User: The target is an IPExxxVDY family protein from Flavobacteriaceae, possibly a single domain of it: MELIDVMVFIPSFSKDKLICFKEKFLQGYISSDEFYESPKYSLPVLFETENFPEMWNYVLDKQGRSFTFYFENTNKIFCPKAAIQVNIDGSICLVLSVVDLDCAEEYESKLKNSFPDDKCVTSYSYFMPSSREDFYKSL

The starting binder is an antibody Fv: VH: DVKLVESGGGLVKPGGSLKLSCAASGFTFDDYVMSWVRQTPEKRLEWVAIIGWMGKHKYYSDSVKGRFTISRDNAKNTLYLQMSSLKSEDTAMYYCTRDLDGFNPSAVFAYWGQGTSVTVSS VL: DIQMTQSPASLSASVGETVTITCRASGNINNNLAWYQQKQGKSPQLLVYNADNLVDGVPSRFSGSGSGTQYSLKINSLQPEDFGSYYCQHSYGVPFTFGGGTKLEIK

Here is the predicted structure of the unmutated complex.
């Protein structure tokens, strides 16, 4: 049973949108990672921790601090997984991973209402764009 | 205050039809998943149907599938249950319920109306 | 389909006693378990969700616990207003099923 990703792409860094998404959609979700390093997949590593709140606050503090957060909540039977990616260029991917196409349509509408000025995309093969350039190429 | 008021119940013969309504107020109706839950004369609780906030995502219990249709009118803040081919085992108090979470549903029935009674008897 | 077996079906207790009601699921429900209270002549009311989260305003003498297939509702120091019926319900996928209920009566 493959999950379907509903993504909002936010081209400019926004602490308020990150907080809003986490507080509205991710109550009761827990981080899936046990170790956090930023930037991931690049050297040098500028910040690392085993503590979720430390990495979250580091990324929120200013643009240019990248990380991809993965979340789970088994009590959310329609949306058991989620992700927040903050890219080096400040662009943001907000992702809800949902159980079927009807759920994807419903969650897409709720995300569009919450983030009306940003692009919402439903995708079956989920690669989060690492930059604004990559996002616009994938359209 | 969240308020849910059911109506449309009554006495009907087997094979008959009824349409239940639930008027909702005190919250943003089109943010929430809604359900119908019924309570039999033996006091058992049975989930009947659930509908997403756009009215597109719908599930039914096996006992009513094909006979009942859940729907909603978000402009009127009203939830509906169209019941057809009614059977004696459909006799129950029918409750309108709202999900706990307005952003990410959990299928937890957080608010209940007072109910409307349906009796299916010859 | 996951079935909920609730016990006991009926329970008599005095004010001040501690009681425990149990629910067993026929398969793992991963803490997707709610408890409802129904007082005579009233609609059910949510008490607990996610197995152990109390709804705001529910007295702390109520507590939920359990995991996997076995769950409990404990009521410490019963009060007169606690008498009524109690139901568990799982939300681990469709169909959402309820336990058979427990009628809690004053002794």
């Amino acid at each position: 049973m493959e999950l379907i990703d509903v993504m909002v792409f936010i081209p400019s860094f926004s602490k308020d949108k990150l907080i809003c998404f986490k507080e509205k959609f991710l109550q009761g979700y827990i981080s899936s990672d046990e170790f956090y390093e930023s930037p991931k997949y690049s050297l040098p590593v500028l910040f690392e921790t085993e503590n979720f709140p430390e990495m979250w606050n580091y990324v929120l503090d200013k643009q240019g601090r990248s990380f991809t957060f993965y979340f789970e909540n088994t009590n959310k039977i329609f949306c058991p997984k989620a992700a927040i990616q903050v890219n080096i260029d400040g662009s943001i991917c907000l992702v809800l991973s949902v159980v079927d196409l009807d759920c994807a349509e419903e969650y897409e509408s709720k995300l569009k209402n919450s983030f009306p000025d940003d692009k919402c995309v439903t995708s079956y093969s989920y690669f989060m764009p690492s930059s604004r350039e990559d996002f616009y190429k994938s359209l | 205050d969240v308020k849910l008021v059911e109506s449309g119940g009554g006495l009907v013969k087997p094979g008959g039809s009824l349409k239940l309504s639930c008027a909702a107020s005190g919250f943003t109706f089109d943010d929430y998943v809604m359900s119908w839950v019924r309570q039999t004369p033996e006091k058992r609780l049975e989930w009947v149907a659930i509908i997403g906030w756009m009215g597109k995502h719908k599930y039914y219990s096996d006992s009513v599938k094909g006979r009942f249709t859940i729907s909603r009118d978000n402009a009127k803040n009203t939830l509906y249950l169209q019941m057809s081919s009614l059977k004696s085992e459909d006799t129950a108090m029918y409750y309108c319920t709202r999900d706990l979470d307005g952003f990410n549903p959990s299928a937890v029935f957080a608010y209940w109306g007072q109910g409307t009674s349906v009796t299916v008897s010859s | 389909d996951i079935q909920m077996t609730q016990s006991p079906a009926s329970l008599s207790a005095s004010v001040g006693e501690t009681v425990t009601i149990t629910c067993r699921a026929s398969g793992n429900i991963n803490n997707n378990l709610a408890w409802y209270q129904q007082k005579q002549g009233k609609s059910p009311q949510l008490l607990v969700y996610n197995a152990d989260n109390l709804v705001d305003g529910v007295p702390s003498r109520f507590s939920g616990s359990g995991s996997g297939t076995q769950y409990s509702l404990k009521i410490n120091s019963l009060q007169p207003e606690d008498f009524g019926s109690y139901y568990c319900q799982h939300s681990y996928g469709v169909p959402f099923t309820f336990g058979g209920g427990t009628k809690l009566e004053i002794k």

Where do they meet?

Advisor: With each chain numbered sequentially, heavy CDR-H2 lies against a target helix carrying E105, E106, S109 and K110. Heavy CDR-H3 reaches target K24, F25, Y29, K76 and Y107, and the light chain meets the target loop around T74 to I77. Every structure here is computed, and every gain, loss or tie is an estimate rather than a measurement.

User: What does heavy M54->L do?

Advisor: Predicted binding is essentially unchanged. Leucine keeps methionine's contacts with target E106 and S109, adds E105 and makes a backbone hydrogen bond to E106. Meanwhile heavy H57 loses touch with target D102, and light N50 no longer rests against target N75. These shifts may cancel, and the starting design remains the incumbent.

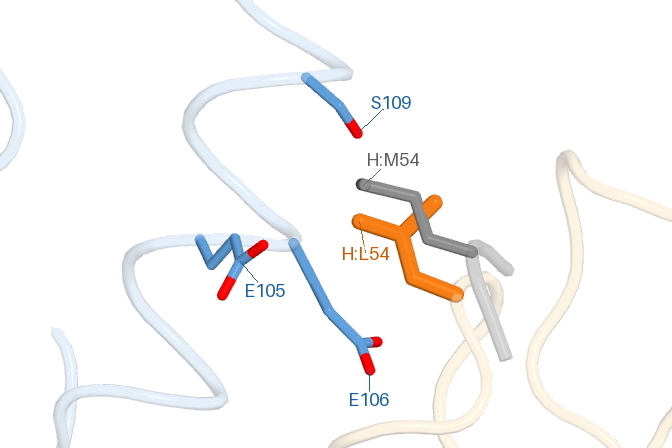
Heavy M54->L beside target E105, E106 and S109, with the old side chain gray, the new one orange and the target blue. Dashes in these pictures mark polar contacts in a single prediction; the text goes by what most predictions agree on, which may be fewer bonds.

User: And heavy W53->G + heavy F103->H?

Advisor: The pair is predicted to impair binding. Heavy W53 covers target E106, Y107 and K110 and hydrogen-bonds to the helix, while heavy F103 leans on target K24 and F25. Glycine removes one ring system and histidine makes the other smaller and more polar. The mutant cannot be placed reliably, and either mutation could be responsible.

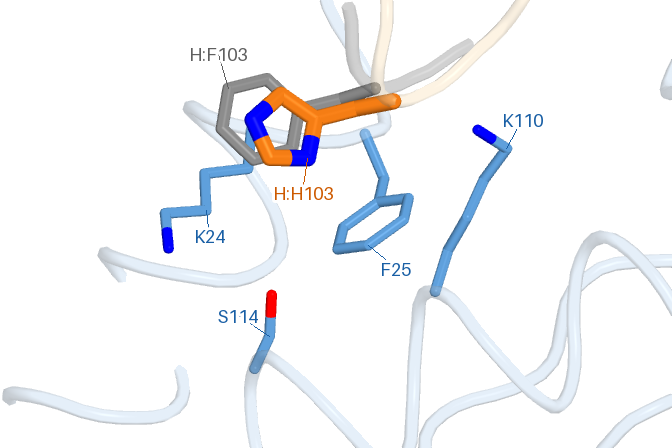
Heavy F103->H with target K24, F25, K110 and S114.

User: What about light F96->R?

Advisor: That is a large predicted loss. The phenylalanine sits against target I77, a hydrophobic pairing. The mutant's position is uncertain, but a charged arginine is plausibly a poor partner for that nonpolar side chain.

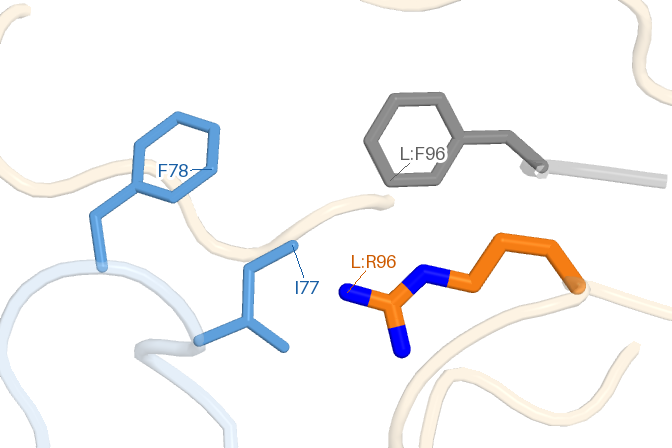
Light F96->R with target I77 and F78.

User: How does heavy W53->G + heavy Y59->K + heavy N104->L fare?

Advisor: The modelled interface deteriorates sharply. Besides the tryptophan, the mutant gives up the heavy Y59 hydroxyl, which bonds to target D100, and the heavy N104 amide, which bonds to target Y29, Y107 and the F25 backbone. No dependable arrangement emerges, and the three effects cannot be separated.

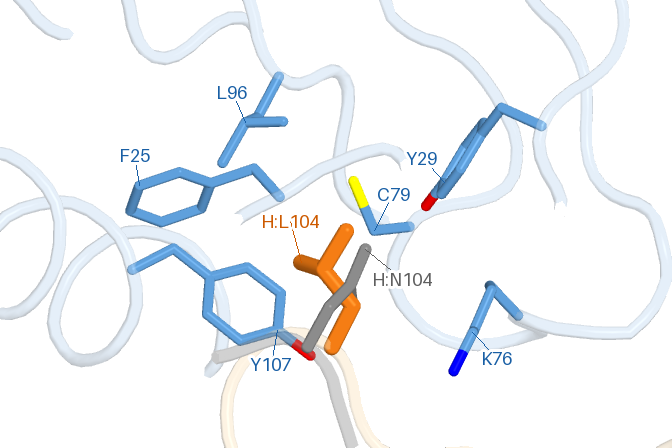
Heavy N104->L with target F25, Y29, K76, C79, L96 and Y107.

User: What happens with heavy F103->Y + heavy N104->V + light N30->Y?

Advisor: Together they are predicted to impair binding severely. The heavy mutations add a hydroxyl beside target K24 and F25 and replace a hydrogen-bonding amide with a nonpolar group. The light mutation puts a bulky ring where asparagine touches target T74. With the new contacts unresolved, this counts against the combination without singling out a member.

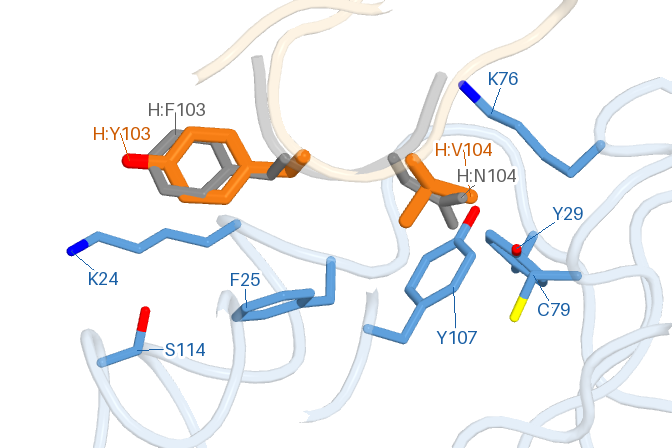
Heavy N104->V + heavy F103->Y with target K24, F25, Y29, K76, C79, Y107 and S114.

User: And heavy K56->E?

Advisor: This gives a predicted loss. The lysine forms a salt bridge with target E105, next to E106. Although the mutant's geometry is unclear, reversing the charge probably turns attraction into repulsion on this acidic stretch.

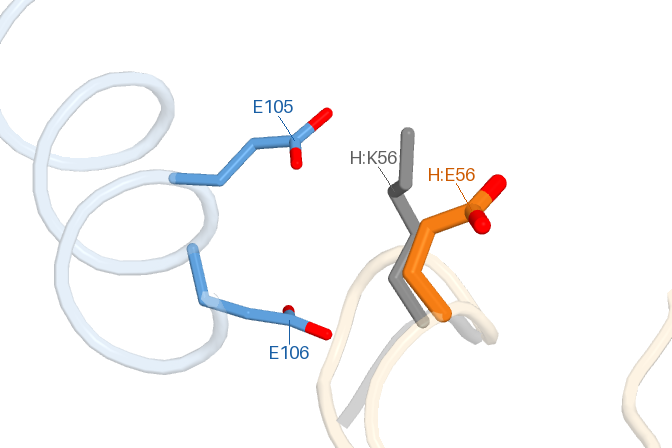
Heavy K56->E, overlaid on the earlier design's pose, with target E105 and E106.

User: What does heavy G52->T do?

Advisor: The modelled interface deteriorates. Glycine only grazes target E106, so its contacts explain little, and the mutant has no settled placement. A branched side chain may crowd the site or distort CDR-H2.

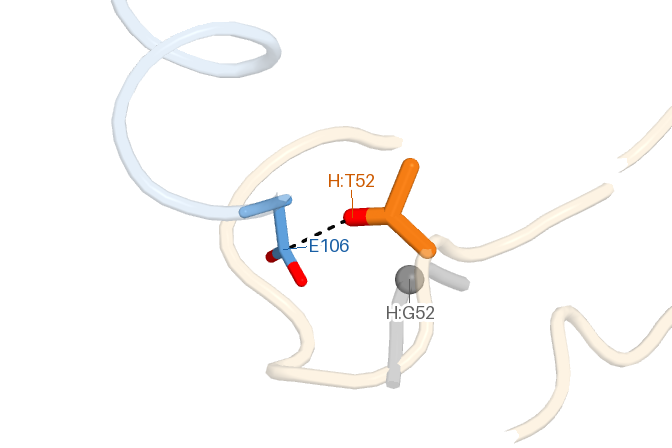
Heavy G52->T with target E106.

User: How about heavy W53->Q + heavy K56->N?

Advisor: The predicted loss is large. Glutamine cannot match tryptophan's broad surface against the target helix, and neutral asparagine cannot form lysine's salt bridge with target E105. Both may matter, though no trustworthy model of the complex confirms it.

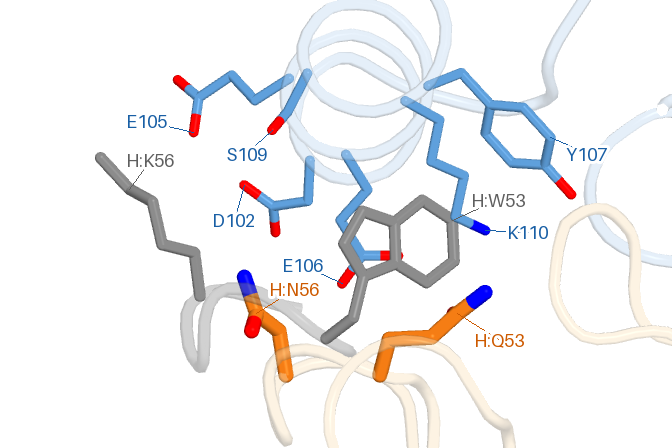
Heavy W53->Q + heavy K56->N with target D102, E105, E106, Y107, S109 and K110.

User: And heavy G52->N + heavy M54->Y + heavy S106->Y?

Advisor: The modelled interface deteriorates badly. All three add bulk: heavy 52 near target E106, heavy 54 against target E106 and S109, and heavy 106 where serine just brushes target N75 and K76. Crowding is a reasonable guess, but the mutant's placement is too uncertain to locate a clash.

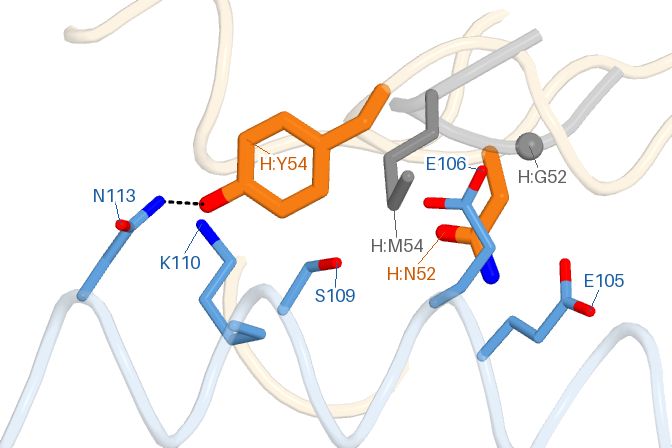
Heavy M54->Y + heavy G52->N with target E105, E106, S109, K110 and N113.

User: What about heavy M54->I + heavy F103->Y?

Advisor: This pair is predicted to improve binding and becomes the incumbent. Isoleucine adds target E105 to methionine's contacts, and the backbones of heavy I54 and G55 now hydrogen-bond to target E106. Tyrosine keeps the aromatic contact with target K24 and F25. The gain comes despite light N32 losing its bond to target T74 and light N50 letting go of target N75. A better-seated CDR-H2 may contribute, but leucine made similar contacts without a gain, and neither mutation is isolated.

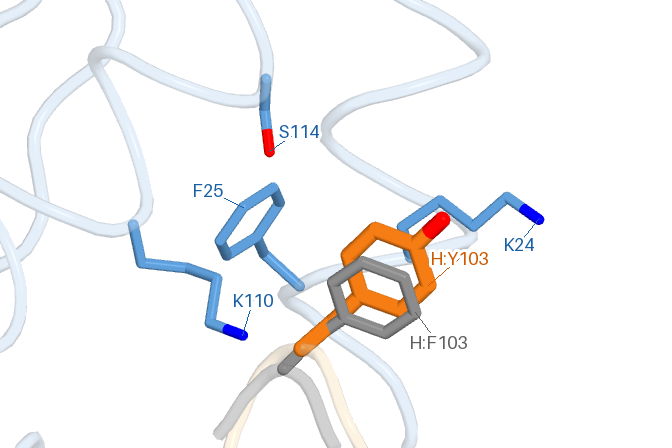
Heavy F103->Y with target K24, F25, K110 and S114.

User: How does heavy G55->Q + heavy Y103->H compare?

Advisor: It is a predicted loss against the new incumbent. Histidine still touches target K24 and F25, but glutamine has no stable contact where glycine bonded to target E106. The binder shifts, heavy W53 and I54 lose their hydrogen bonds to that glutamate, and heavy D31 comes close to its like charge. This suggests a disturbed CDR-H2, though histidine may share the blame.

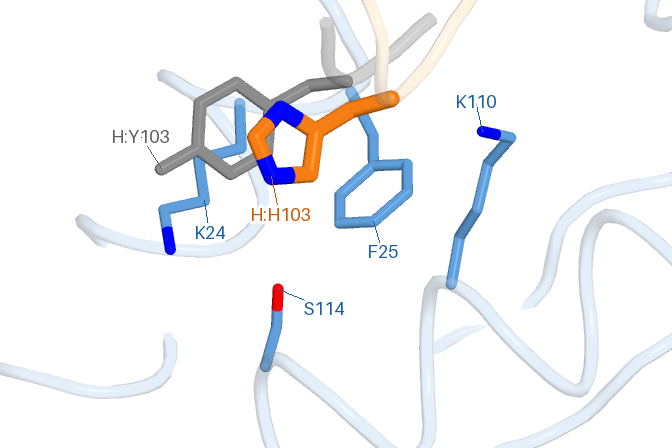
Heavy Y103->H with target K24, F25, K110 and S114.

User: And heavy H57->T + heavy G102->D + light G93->D?

Advisor: The modelled interface improves, and all three mutations carry forward. Threonine gives up histidine's contacts with target F78 and D102, but stays against C103 and E106 and adds a hydrogen bond to the C103 backbone. Heavy D102 keeps glycine's backbone bond to target K110, whose charge may suit an acidic neighbor. Light D93 makes no lasting contact here, where glycine skimmed target I77. Heavy Y103 also gains contact with target K110, and heavy N104 with target Y29. The credit cannot be divided.

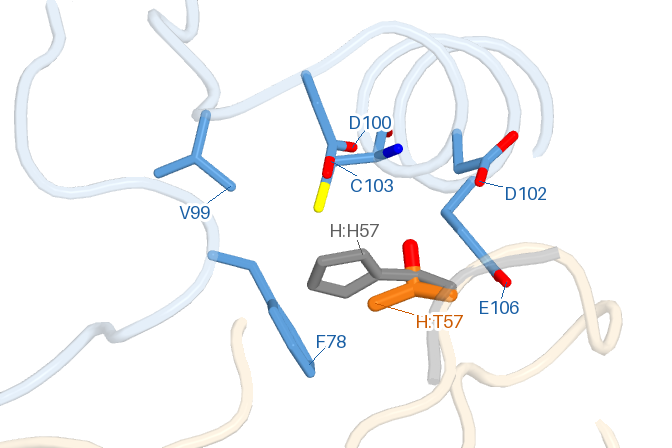
Heavy H57->T with target F78, V99, D100, D102, C103 and E106.

User: What does heavy N104->V do on this incumbent?

Advisor: It brings a large predicted gain and is kept. Asparagine's hydrogen bonds to target F25, Y29, K76 and Y107 disappear, and valine nestles against target F25 and Q27. Heavy D101 trades its salt bridge with target K76 for a hydrogen bond to Q27, heavy P105 gains contact with target Y107, and light N30 bonds to the target T74 backbone.

Burying an amide costs it its bonds to water, so a compact nonpolar group may fit more cheaply. The earlier loss with this valine presumably reflects light N30->Y or the different background.

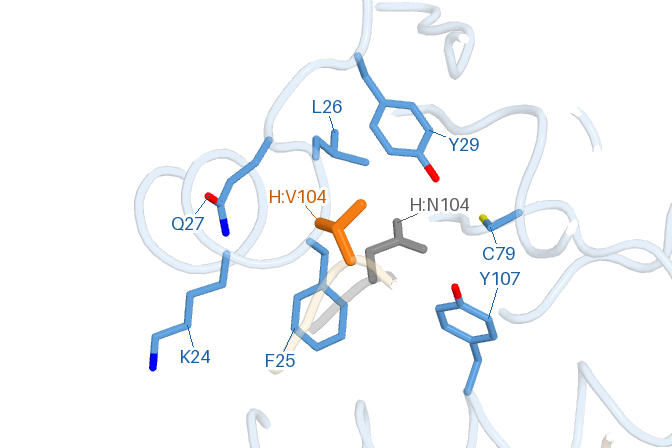
Heavy N104->V with target K24, F25, L26, Q27, Y29, C79 and Y107.

User: How about heavy G55->F?

Advisor: Phenylalanine is predicted to impair binding greatly. The backbone bond to target E106 survives, but the ring finds no new partner. Heavy T57 loses its bond to target C103, and heavy D101 and V104 swing from target Q27 to K76. A bond from heavy Y59 to target D100 does not compensate. As with glutamine, the loop may need glycine's conformational freedom.

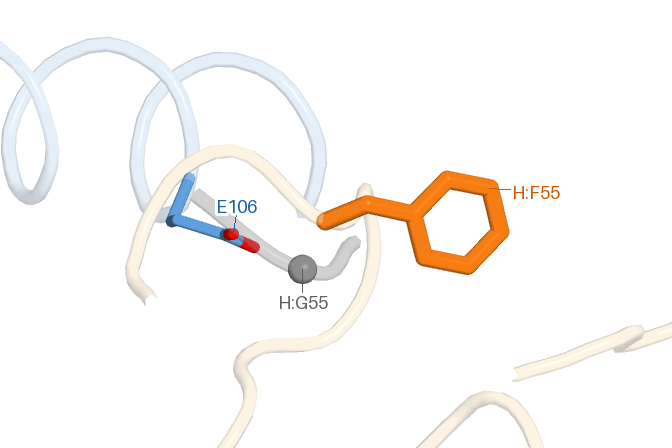
Heavy G55->F with target E106.

User: And heavy I54->V + heavy S106->P + light V94->R?

Advisor: The result is a large predicted loss, with no clear binding arrangement. Valine shortens the side chain lying against target E105, E106 and S109. Heavy S106 and light V94 both lightly touch target I77, where proline could constrain CDR-H3 and arginine brings charge to a nonpolar spot. Any of these could contribute.

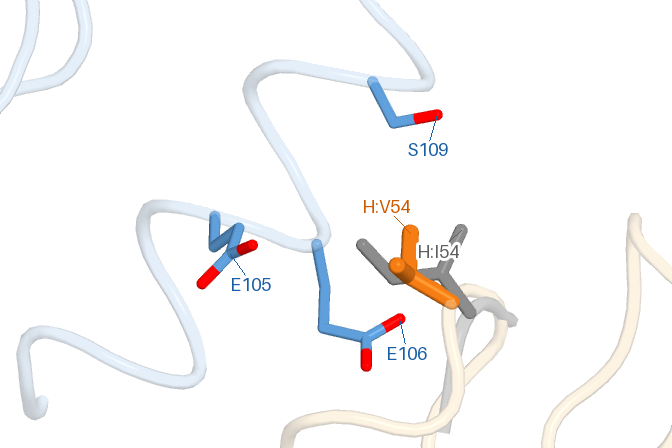
Heavy I54->V with target E105, E106 and S109.

User: Which design is best overall?

Advisor: The incumbent carries heavy M54->I + heavy H57->T + heavy G102->D + heavy F103->Y + heavy N104->V + light G93->D. Its interface is confidently modelled, with a large predicted gain over the start.

Its sequence is: VH: DVKLVESGGGLVKPGGSLKLSCAASGFTFDDYVMSWVRQTPEKRLEWVAIIGWIGKTKYYSDSVKGRFTISRDNAKNTLYLQMSSLKSEDTAMYYCTRDLDDYVPSAVFAYWGQGTSVTVSS VL: DIQMTQSPASLSASVGETVTITCRASGNINNNLAWYQQKQGKSPQLLVYNADNLVDGVPSRFSGSGSGTQYSLKINSLQPEDFGSYYCQHSYDVPFTFGGGTKLEIK

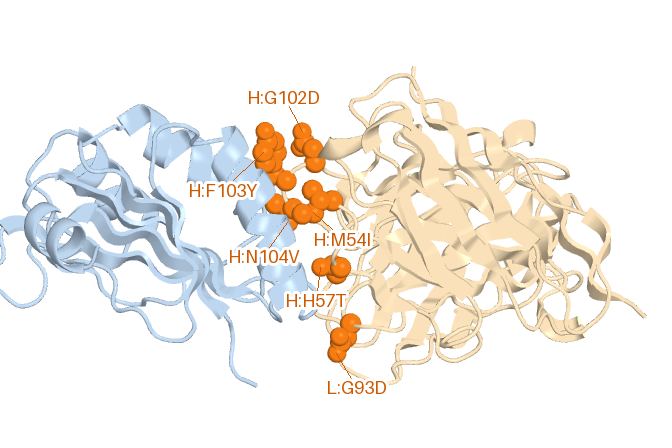
The whole final complex, with the target pale blue, the binder pale orange and the side chains that differ from the start as orange spheres.

User: What does this target want from a binder?

Advisor: Along the target helix, the predictions favor a CDR-H2 whose backbone bonds to target E106. That goes with glycine at heavy 52 and 55, a positive heavy 56 facing target E105 and, from combined mutations only, tryptophan at heavy 53, a medium aliphatic side chain at heavy 54 and threonine at heavy 57. Acidic heavy D31 pairs with target K110.

Around target K24, F25 and Q27, they favor phenylalanine or tyrosine at heavy 103 and, in this background, compact nonpolar valine at heavy 104, with heavy D101 bonding to Q27. Light F96 supplies a hydrophobic partner for target I77, while light N30, N32 and Y92 hold the neighboring target loop at T74 to K76.

They disfavor replacing either CDR-H2 glycine, an acid at heavy 56 and arginine at light 96. They also caution against assuming that a richly hydrogen-bonded residue is the best fit.